Reading a nanobody's interface with a Roadblock/LAMTOR2 domain

The target is a Roadblock/LAMTOR2 domain-containing protein from Candidatus Thorarchaeota: MNSTIGNEWNQLYSNNSKIQAFAVTKDGAIVWQTDNWDLVEDVSTIMKVLKDDKSKVSVGGVKYKKISSSTDSYVATADDNKGHLLIVKIDEAAWAIAFAAPHAVPELSIIDVMKAAIQLINHV

The starting binder is a nanobody: QVQLQESGGGLVQAGGSLRLSCAASRSLSSFIFLNWYRQPPGMQRELVATIFRDGALAYADSVKGRFTISRDRARNTVYLQMNSLKPEDTGVYYCNAIEAIGRTPFPDEYWGQGTQVTVSS

Predicted complex (target, then binder):
Amino acid sequence: MNSTIGNEWNQLYSNNSKIQAFAVTKDGAIVWQTDNWDLVEDVSTIMKVLKDDKSKVSVGGVKYKKISSSTDSYVATADDNKGHLLIVKIDEAAWAIAFAAPHAVPELSIIDVMKAAIQLINHV
Amino acid sequence: QVQLQESGGGLVQAGGSLRLSCAASRSLSSFIFLNWYRQPPGMQRELVATIFRDGALAYADSVKGRFTISRDRARNTVYLQMNSLKPEDTGVYYCNAIEAIGRTPFPDEYWGQGTQVTVSS
């Protein structure tokens, strides 16, 4: 059985190779993640950050400071400009989480993550 | 330290074929992405093809059906078979490999020196 999430990740990377890691949550748990990013121990913290719209988040030992957010998105940049955390709502139960390289423009890169999230609506 | 060395570029007539090779100084299994990029004259470098660690393949729309990326793990070599070449395929082709160490998203990136492909009409 081919993973729909895996196919959308491959397309996302092909369209924007500055997006270097990806994960999907369902009901507050990781259901898929790239093998270079283990978010299982961080997912509860991430969900609280999204619920409370916190200005800072630590993921995998990396500290991020929020740049912007909405009801459906959260954008943050790592300390020392080491990269960007891009989080986009898929649907009522699911979120997409991406990491972008330091030289990515987060405001542009999140558009590509949103395109992937749209393709995943009702498929997680 | 990883070294990537491309070969196989050259001058070819439109409709022709070329096979590019990229020899890696380390096992290909350590890379999460193996890529070919190209830089057309006066333009930005663009992604052409990818092998993901799990063996999935992806291609830019402009080359689908004409180009094939592959690897030979025993020789630590990545290939780009380019068929039905067009003048717009002209450019410098670069091998690129992304290695992840551990379970963080901060990968090491390696580039080859590039090989020129020129497609004449």

Every structure and binding outcome here is predicted, and none is measured. Numbering runs sequentially along each chain, without an antibody scheme.

The nanobody's F33, T50 and F52 gather around Y13 on a target helix, while its N35, Y37 and L47 meet target Y13, S17 and S14, respectively. Its R53 and R103 form salt bridges with D35 and D38 in a target loop. In CDR3, P105 and F106 cover a largely hydrophobic patch around target F99. Each mutant is compared with its parent, the best design so far.

1. Might F52->I be expected to bind the target more poorly? Yes, much poorer binding is predicted. In the parent, this CDR2 phenylalanine lies against N10 and Y13 of the target helix. The mutant has no reliable pose, so its contacts cannot be read, but a side chain that branches close to the backbone may fit this surface badly.

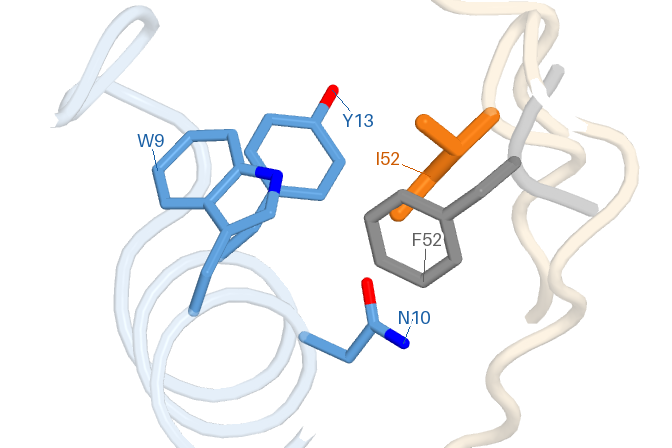
F52->I beside target W9, N10 and Y13, with the old side chain gray, the new one orange and target residues blue. These views use one predicted model apiece and draw its polar contacts as dashes; the discussion ignores those that don't recur across predictions.

2. Does N35->E/F52->L/P105->Y outperform the parent? No, it is predicted to fall far behind, with no convincing placement. The substitutions alter the binder's hydrogen bond to target Y13, its ring against the target helix, and the proline resting on target W37 and F99. Any of them could be responsible.

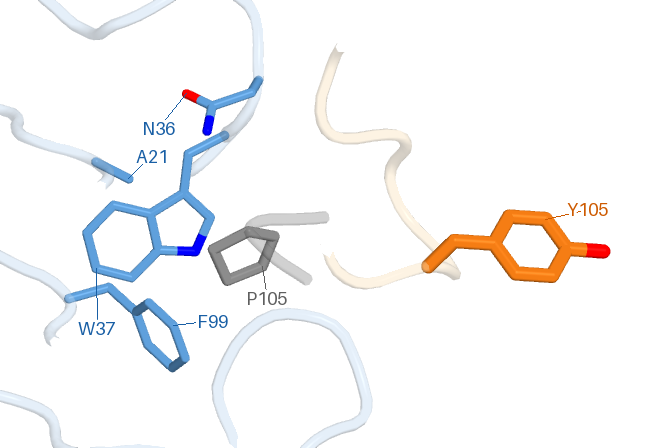
P105->Y, overlaid on the parent's pose, with target A21, N36, W37 and F99.

3. What follows from F33->W/N35->M/A56->S for target engagement? Probably much weaker engagement. In the parent, F33 of CDR1 rests on target W9 and Y13, N35 hydrogen-bonds to that tyrosine, and A56 grazes target N10. Tryptophan needs more room and methionine gives up the polar amide, but without a trustworthy pose neither can be singled out.

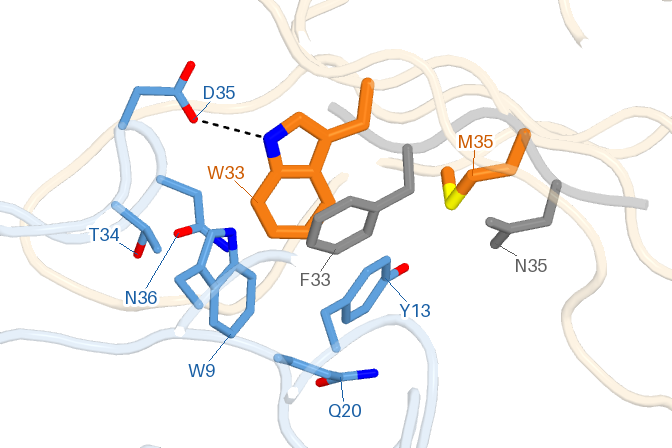
F33->W and N35->M with target W9, Y13, Q20, T34, D35 and N36.

4. Does P107->N retain, exceed or fall short of the parent's binding? It is predicted to exceed it. The CDR3 proline simply leans on target Q20, whereas asparagine hydrogen-bonds to both Q20 and N36 of the target. Amides can donate and accept hydrogen bonds, which plausibly makes asparagine a better match for these polar neighbors. This mutant becomes the parent.

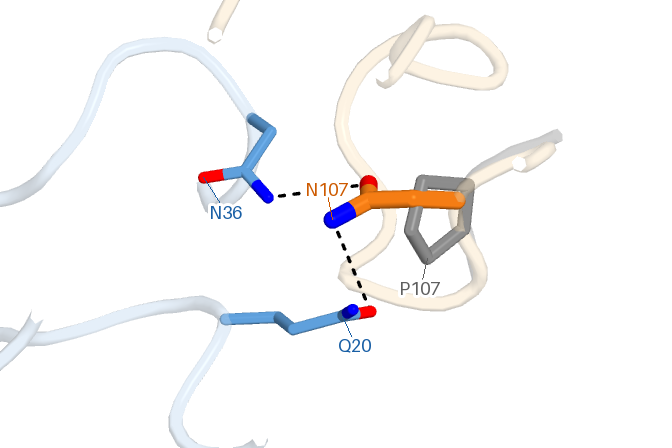
P107->N with target Q20 and N36.

5. How would I32->V/I98->E/A100->S change engagement? It is predicted to strengthen it. In CDR1, I32 rests on target N36, while the smaller valine only brushes D35 and N36. In CDR3, position 98 still skims target Y13 and Q20, and position 100 still sits against N36. These contacts do not explain the gain or assign it to one substitution. All three carry forward into the new parent.

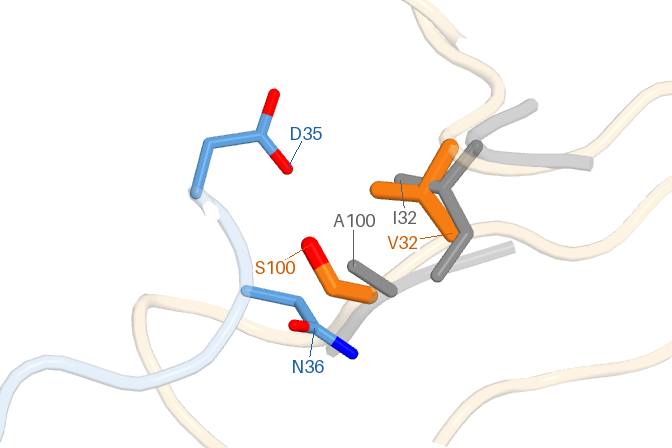
I32->V and A100->S with target D35 and N36.

6. Might V32->F be expected to weaken binding? Yes, and by a large margin. The ring presses on target T34, D35 and N36, where valine makes only light contact. Despite some gains elsewhere, binder R53 and S100 lose their packing on that loop, and R103 loses its backbone hydrogen bond with target D38. The extra bulk seems to displace its neighbors.

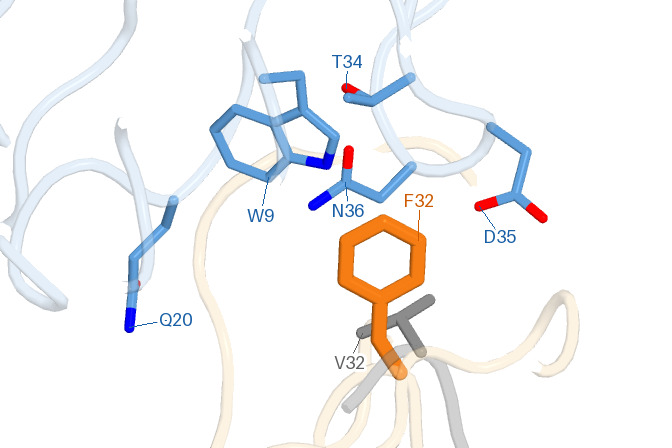
V32->F with target W9, Q20, T34, D35 and N36.

7. Does L57->A/F106->Y outperform the parent? No, it is expected to bind less well. Position 57 in CDR2 makes no lasting target contact with either side chain. At 106, phenylalanine covers target V62, K82 and F99, but tyrosine moves to F99, A101 and P102. Binder E98 gains hydrogen bonds, yet these may not repay the loss of the ring's original seat.

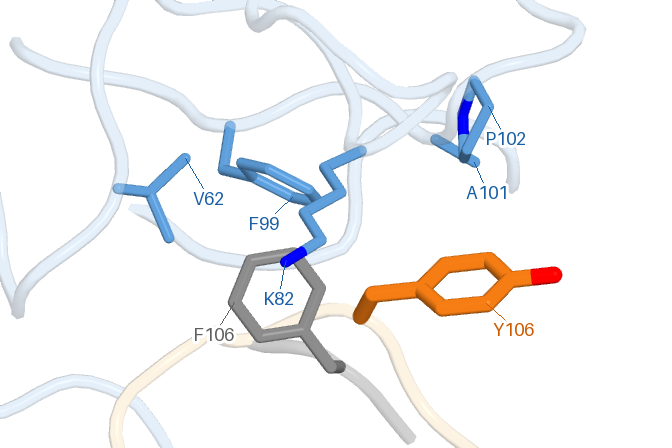
F106->Y with target V62, K82, F99, A101 and P102.

8. What is the consequence of F33->I for engagement? Probably a large loss. Isoleucine keeps the contact with target Y13 but no longer reaches W9, and binder R53 and R103 lose packing on target D35 and D38. A flat ring at 33 may both suit the helix's aromatic residues and help position the binder against the acidic loop.

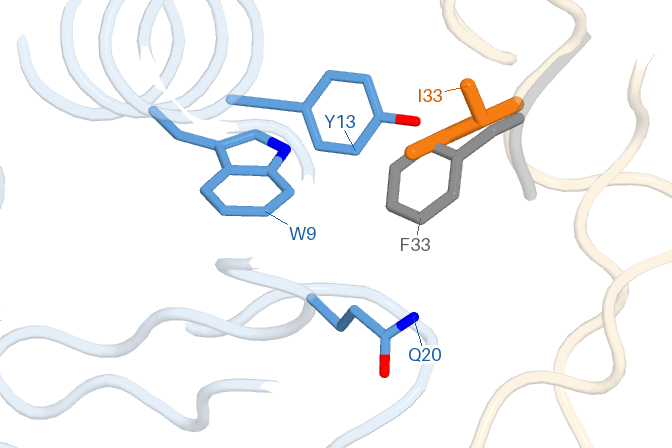
F33->I with target W9, Y13 and Q20.

9. Does F52->N/L57->A/F106->Y retain, exceed or fall short of the parent's binding? It is predicted to retain it, in a shifted pose, and the parent stays. N52 gives up target W9, keeps Y13 and hydrogen-bonds to N10. The A57 backbone bonds to target S14, and Y106 occupies the phenylalanine's patch while bonding to the backbone of target K82. Binder N35, Y37 and L47 lose contacts. Only F52->N separates this from mutant 7, so asparagine appears helpful in this setting.

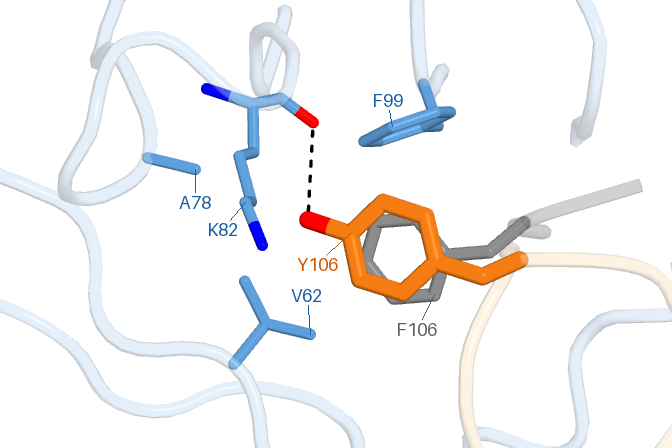
F106->Y with target V62, A78, K82 and F99.

10. How would F52->H/A56->I change engagement? It is predicted to weaken it greatly, leaving no dependable pose. The parent's F52 lies across target W9, N10 and Y13, with A56 just reaching N10. Histidine may place its polar atoms poorly, or isoleucine may crowd the helix; this pairing cannot distinguish the two.

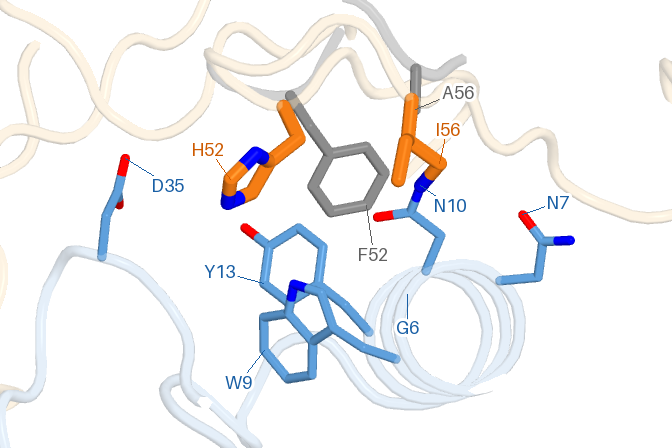
F52->H and A56->I with target G6, N7, W9, N10, Y13 and D35.

11. Might F52->N/F106->Y/N107->T be expected to bind more poorly? No, binding should be similar, and the parent is kept. N52 retains only Y13 of its target partners, Y106 adds a bond to the target K82 backbone, and T107 loses the asparagine's bond to target Q20. Around target Y13, binder T50 takes over hydrogen bonding from N35. Gains and losses may roughly cancel.

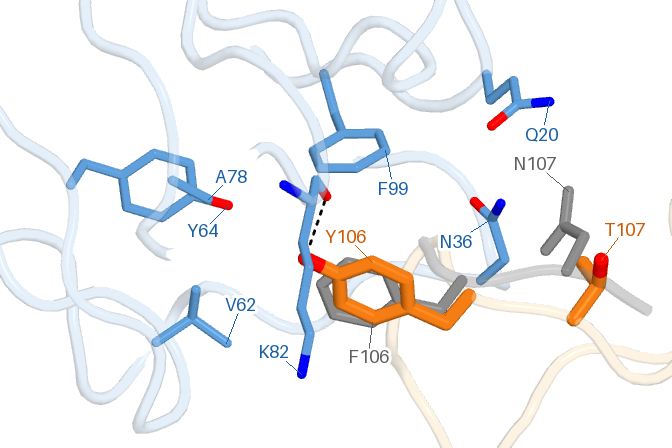
F106->Y and N107->T with target Q20, N36, V62, Y64, A78, K82 and F99.

12. Does F33->W/R103->V outperform the parent? No, it is predicted to do far worse. Tryptophan adds contact with target Q20 and a hydrogen bond to Y13. Valine, however, merely grazes target G60, abandoning the arginine's salt bridge to D38 and its bonds to the loop's backbone. Binder T104 also loses its backbone bond with target N36. Release of that loop is a plausible cause, though the larger ring may contribute.

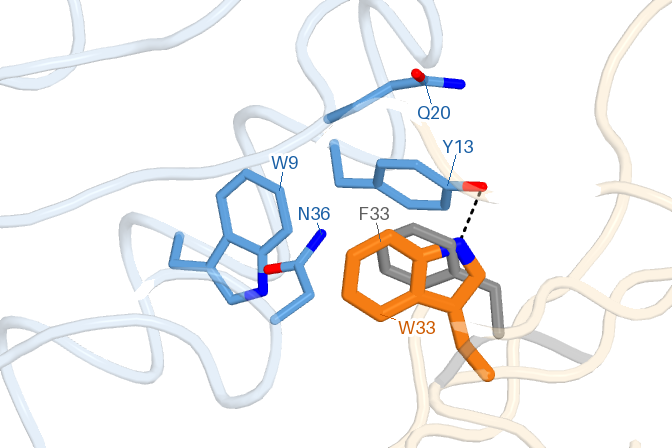
F33->W with target W9, Y13, Q20 and N36.

13. What does F33->Y/T104->V mean for engagement? Probably weaker engagement. Tyrosine keeps target W9 and Y13 and adds a hydrogen bond to the Q20 backbone. In CDR3, valine matches threonine's shape but lacks its hydroxyl. The backbone bonds from binder 104 to target N36 and from R103 to D38 both disappear, suggesting that CDR3 sits less securely.

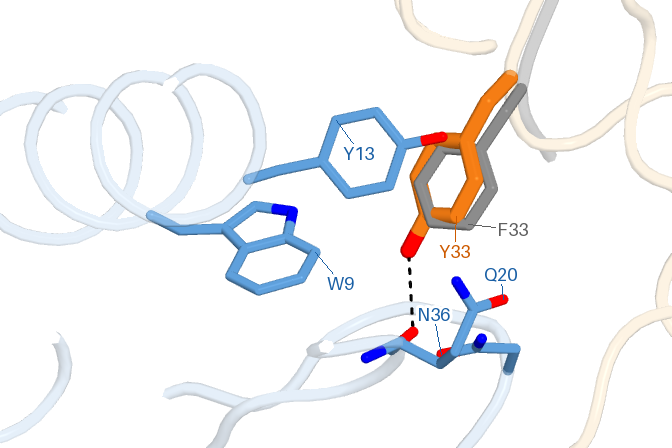
F33->Y with target W9, Y13, Q20 and N36.

14. Does A58->L/R103->S retain, exceed or fall short of the parent's binding? It is predicted to fall far short, and no credible pose emerges. Leucine adds bulk where the CDR2 alanine skims target N10 and S14, and serine cannot form a salt bridge with target D38. As in mutant 12, arginine's removal accompanies a large loss, but again it is not the only change.

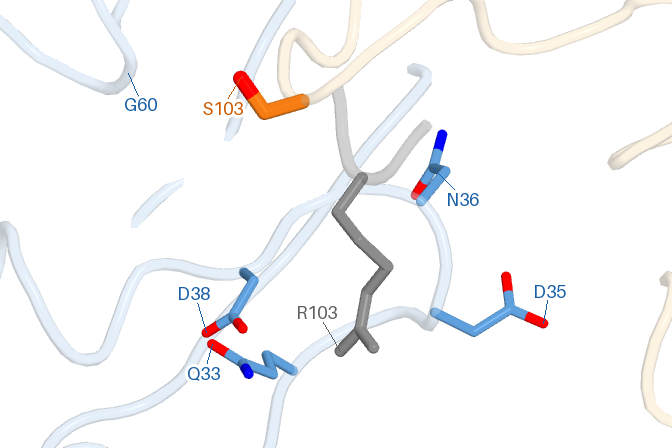
R103->S with target Q33, D35, N36, D38 and G60.

15. How would F33->Y alone change engagement? It is predicted to leave it about the same, so the parent stands. The ring still rests on target W9 and Y13, and its hydrogen bond to the Q20 backbone comes as binder N107 loses its own bond to Q20. Since tyrosine is tolerated, the decline in mutant 13 points to T104->V, at least alongside Y33.

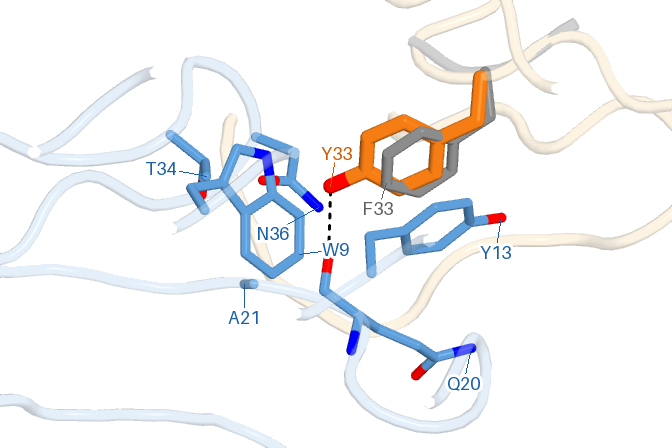
F33->Y with target W9, Y13, Q20, A21, T34 and N36.

16. Might R53->P/Y59->W/F106->L be expected to bind more poorly? Yes, far more poorly, with its placement left uncertain. Proline removes CDR2's salt bridge to target D35 and constrains the backbone. Tryptophan enlarges a residue whose backbone bonds to target S14, and leucine removes the ring over target V62, K82 and F99. Their effects cannot be separated.

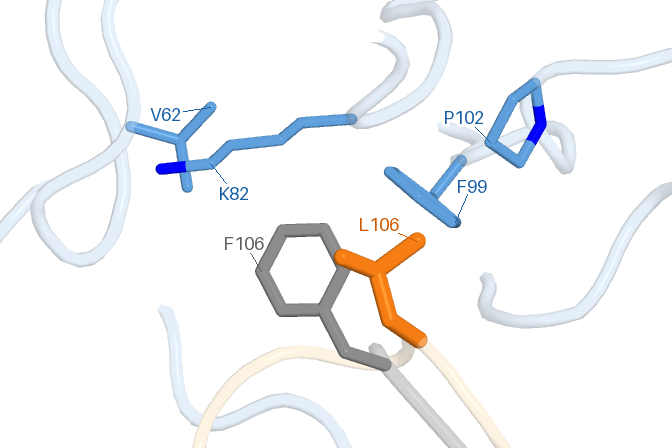
F106->L with target V62, K82, F99 and P102.

17. Does F52->N/L57->A outperform the parent? Yes, it is predicted to bind better, and it becomes the parent. N52 trades the ring's packing on target W9 and N10 for a hydrogen bond to N10, while staying against Y13. The backbone at 57, previously without a steady contact, bonds to target S14. Binder T50 and D54 gain bonds to target Y13 and N10 as binder N35 and Y37 lose theirs, and F33 exchanges target W9 for Q20. CDR2 seems to settle into a more polar fit along the helix. Mutant 9 differs only by F106->Y, so phenylalanine appears preferable there.

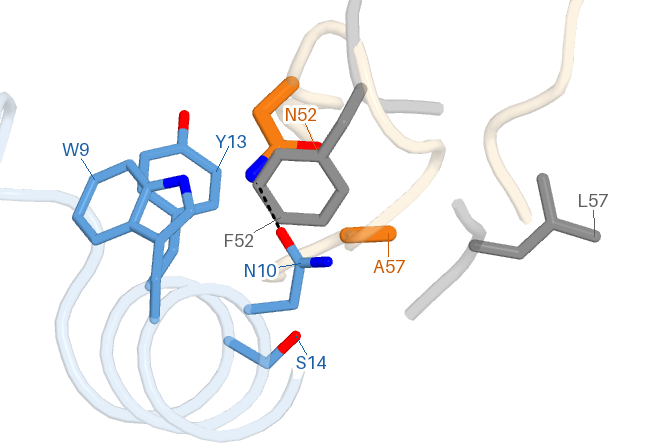
F52->N and L57->A with target W9, N10, Y13 and S14.

The best design overall carries I32->V/F52->N/L57->A/I98->E/A100->S/P107->N. It has a confidently modelled interface and is predicted to bind far better than the starting nanobody.

Its sequence is: QVQLQESGGGLVQAGGSLRLSCAASRSLSSFVFLNWYRQPPGMQRELVATINRDGAAAYADSVKGRFTISRDRARNTVYLQMNSLKPEDTGVYYCNAEESIGRTPFNDEYWGQGTQVTVSS

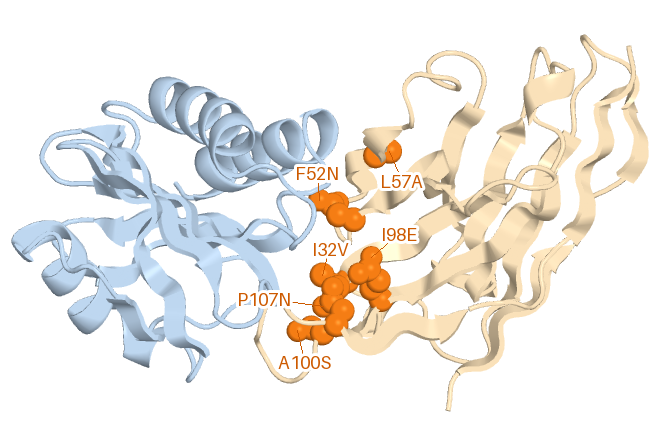
The whole final complex, with the target pale blue, the binder pale orange and side chains that differ from the start as orange spheres.

Along the target helix, the predictions favor phenylalanine at binder position 33 against Y13, with tyrosine tolerated and isoleucine disfavored. They also favor small polar side chains at 50, 52 and 54 that hydrogen-bond to target Y13 and N10. Asparagine at 52 does best alongside alanine at 57, while isoleucine at 52 fares badly.

At the target's D35 to D38 loop, the favored designs keep binder R53 and R103 for salt bridges and T104 for backbone pairing, although none of these is changed alone. Position 32 is best kept modest in size, since added bulk makes more contact there at its neighbors' expense. Asparagine at 107 is favored over proline near target Q20, though it is not among the final model's main contacts.

Over the target's hydrophobic patch, the predictions favor keeping binder P105 against W37 and F99, and F106 against V62, K82 and F99. Tyrosine at 106 is better avoided even when it adds a hydrogen bond, as is any new contact that loosens the binder's hold on the acidic loop.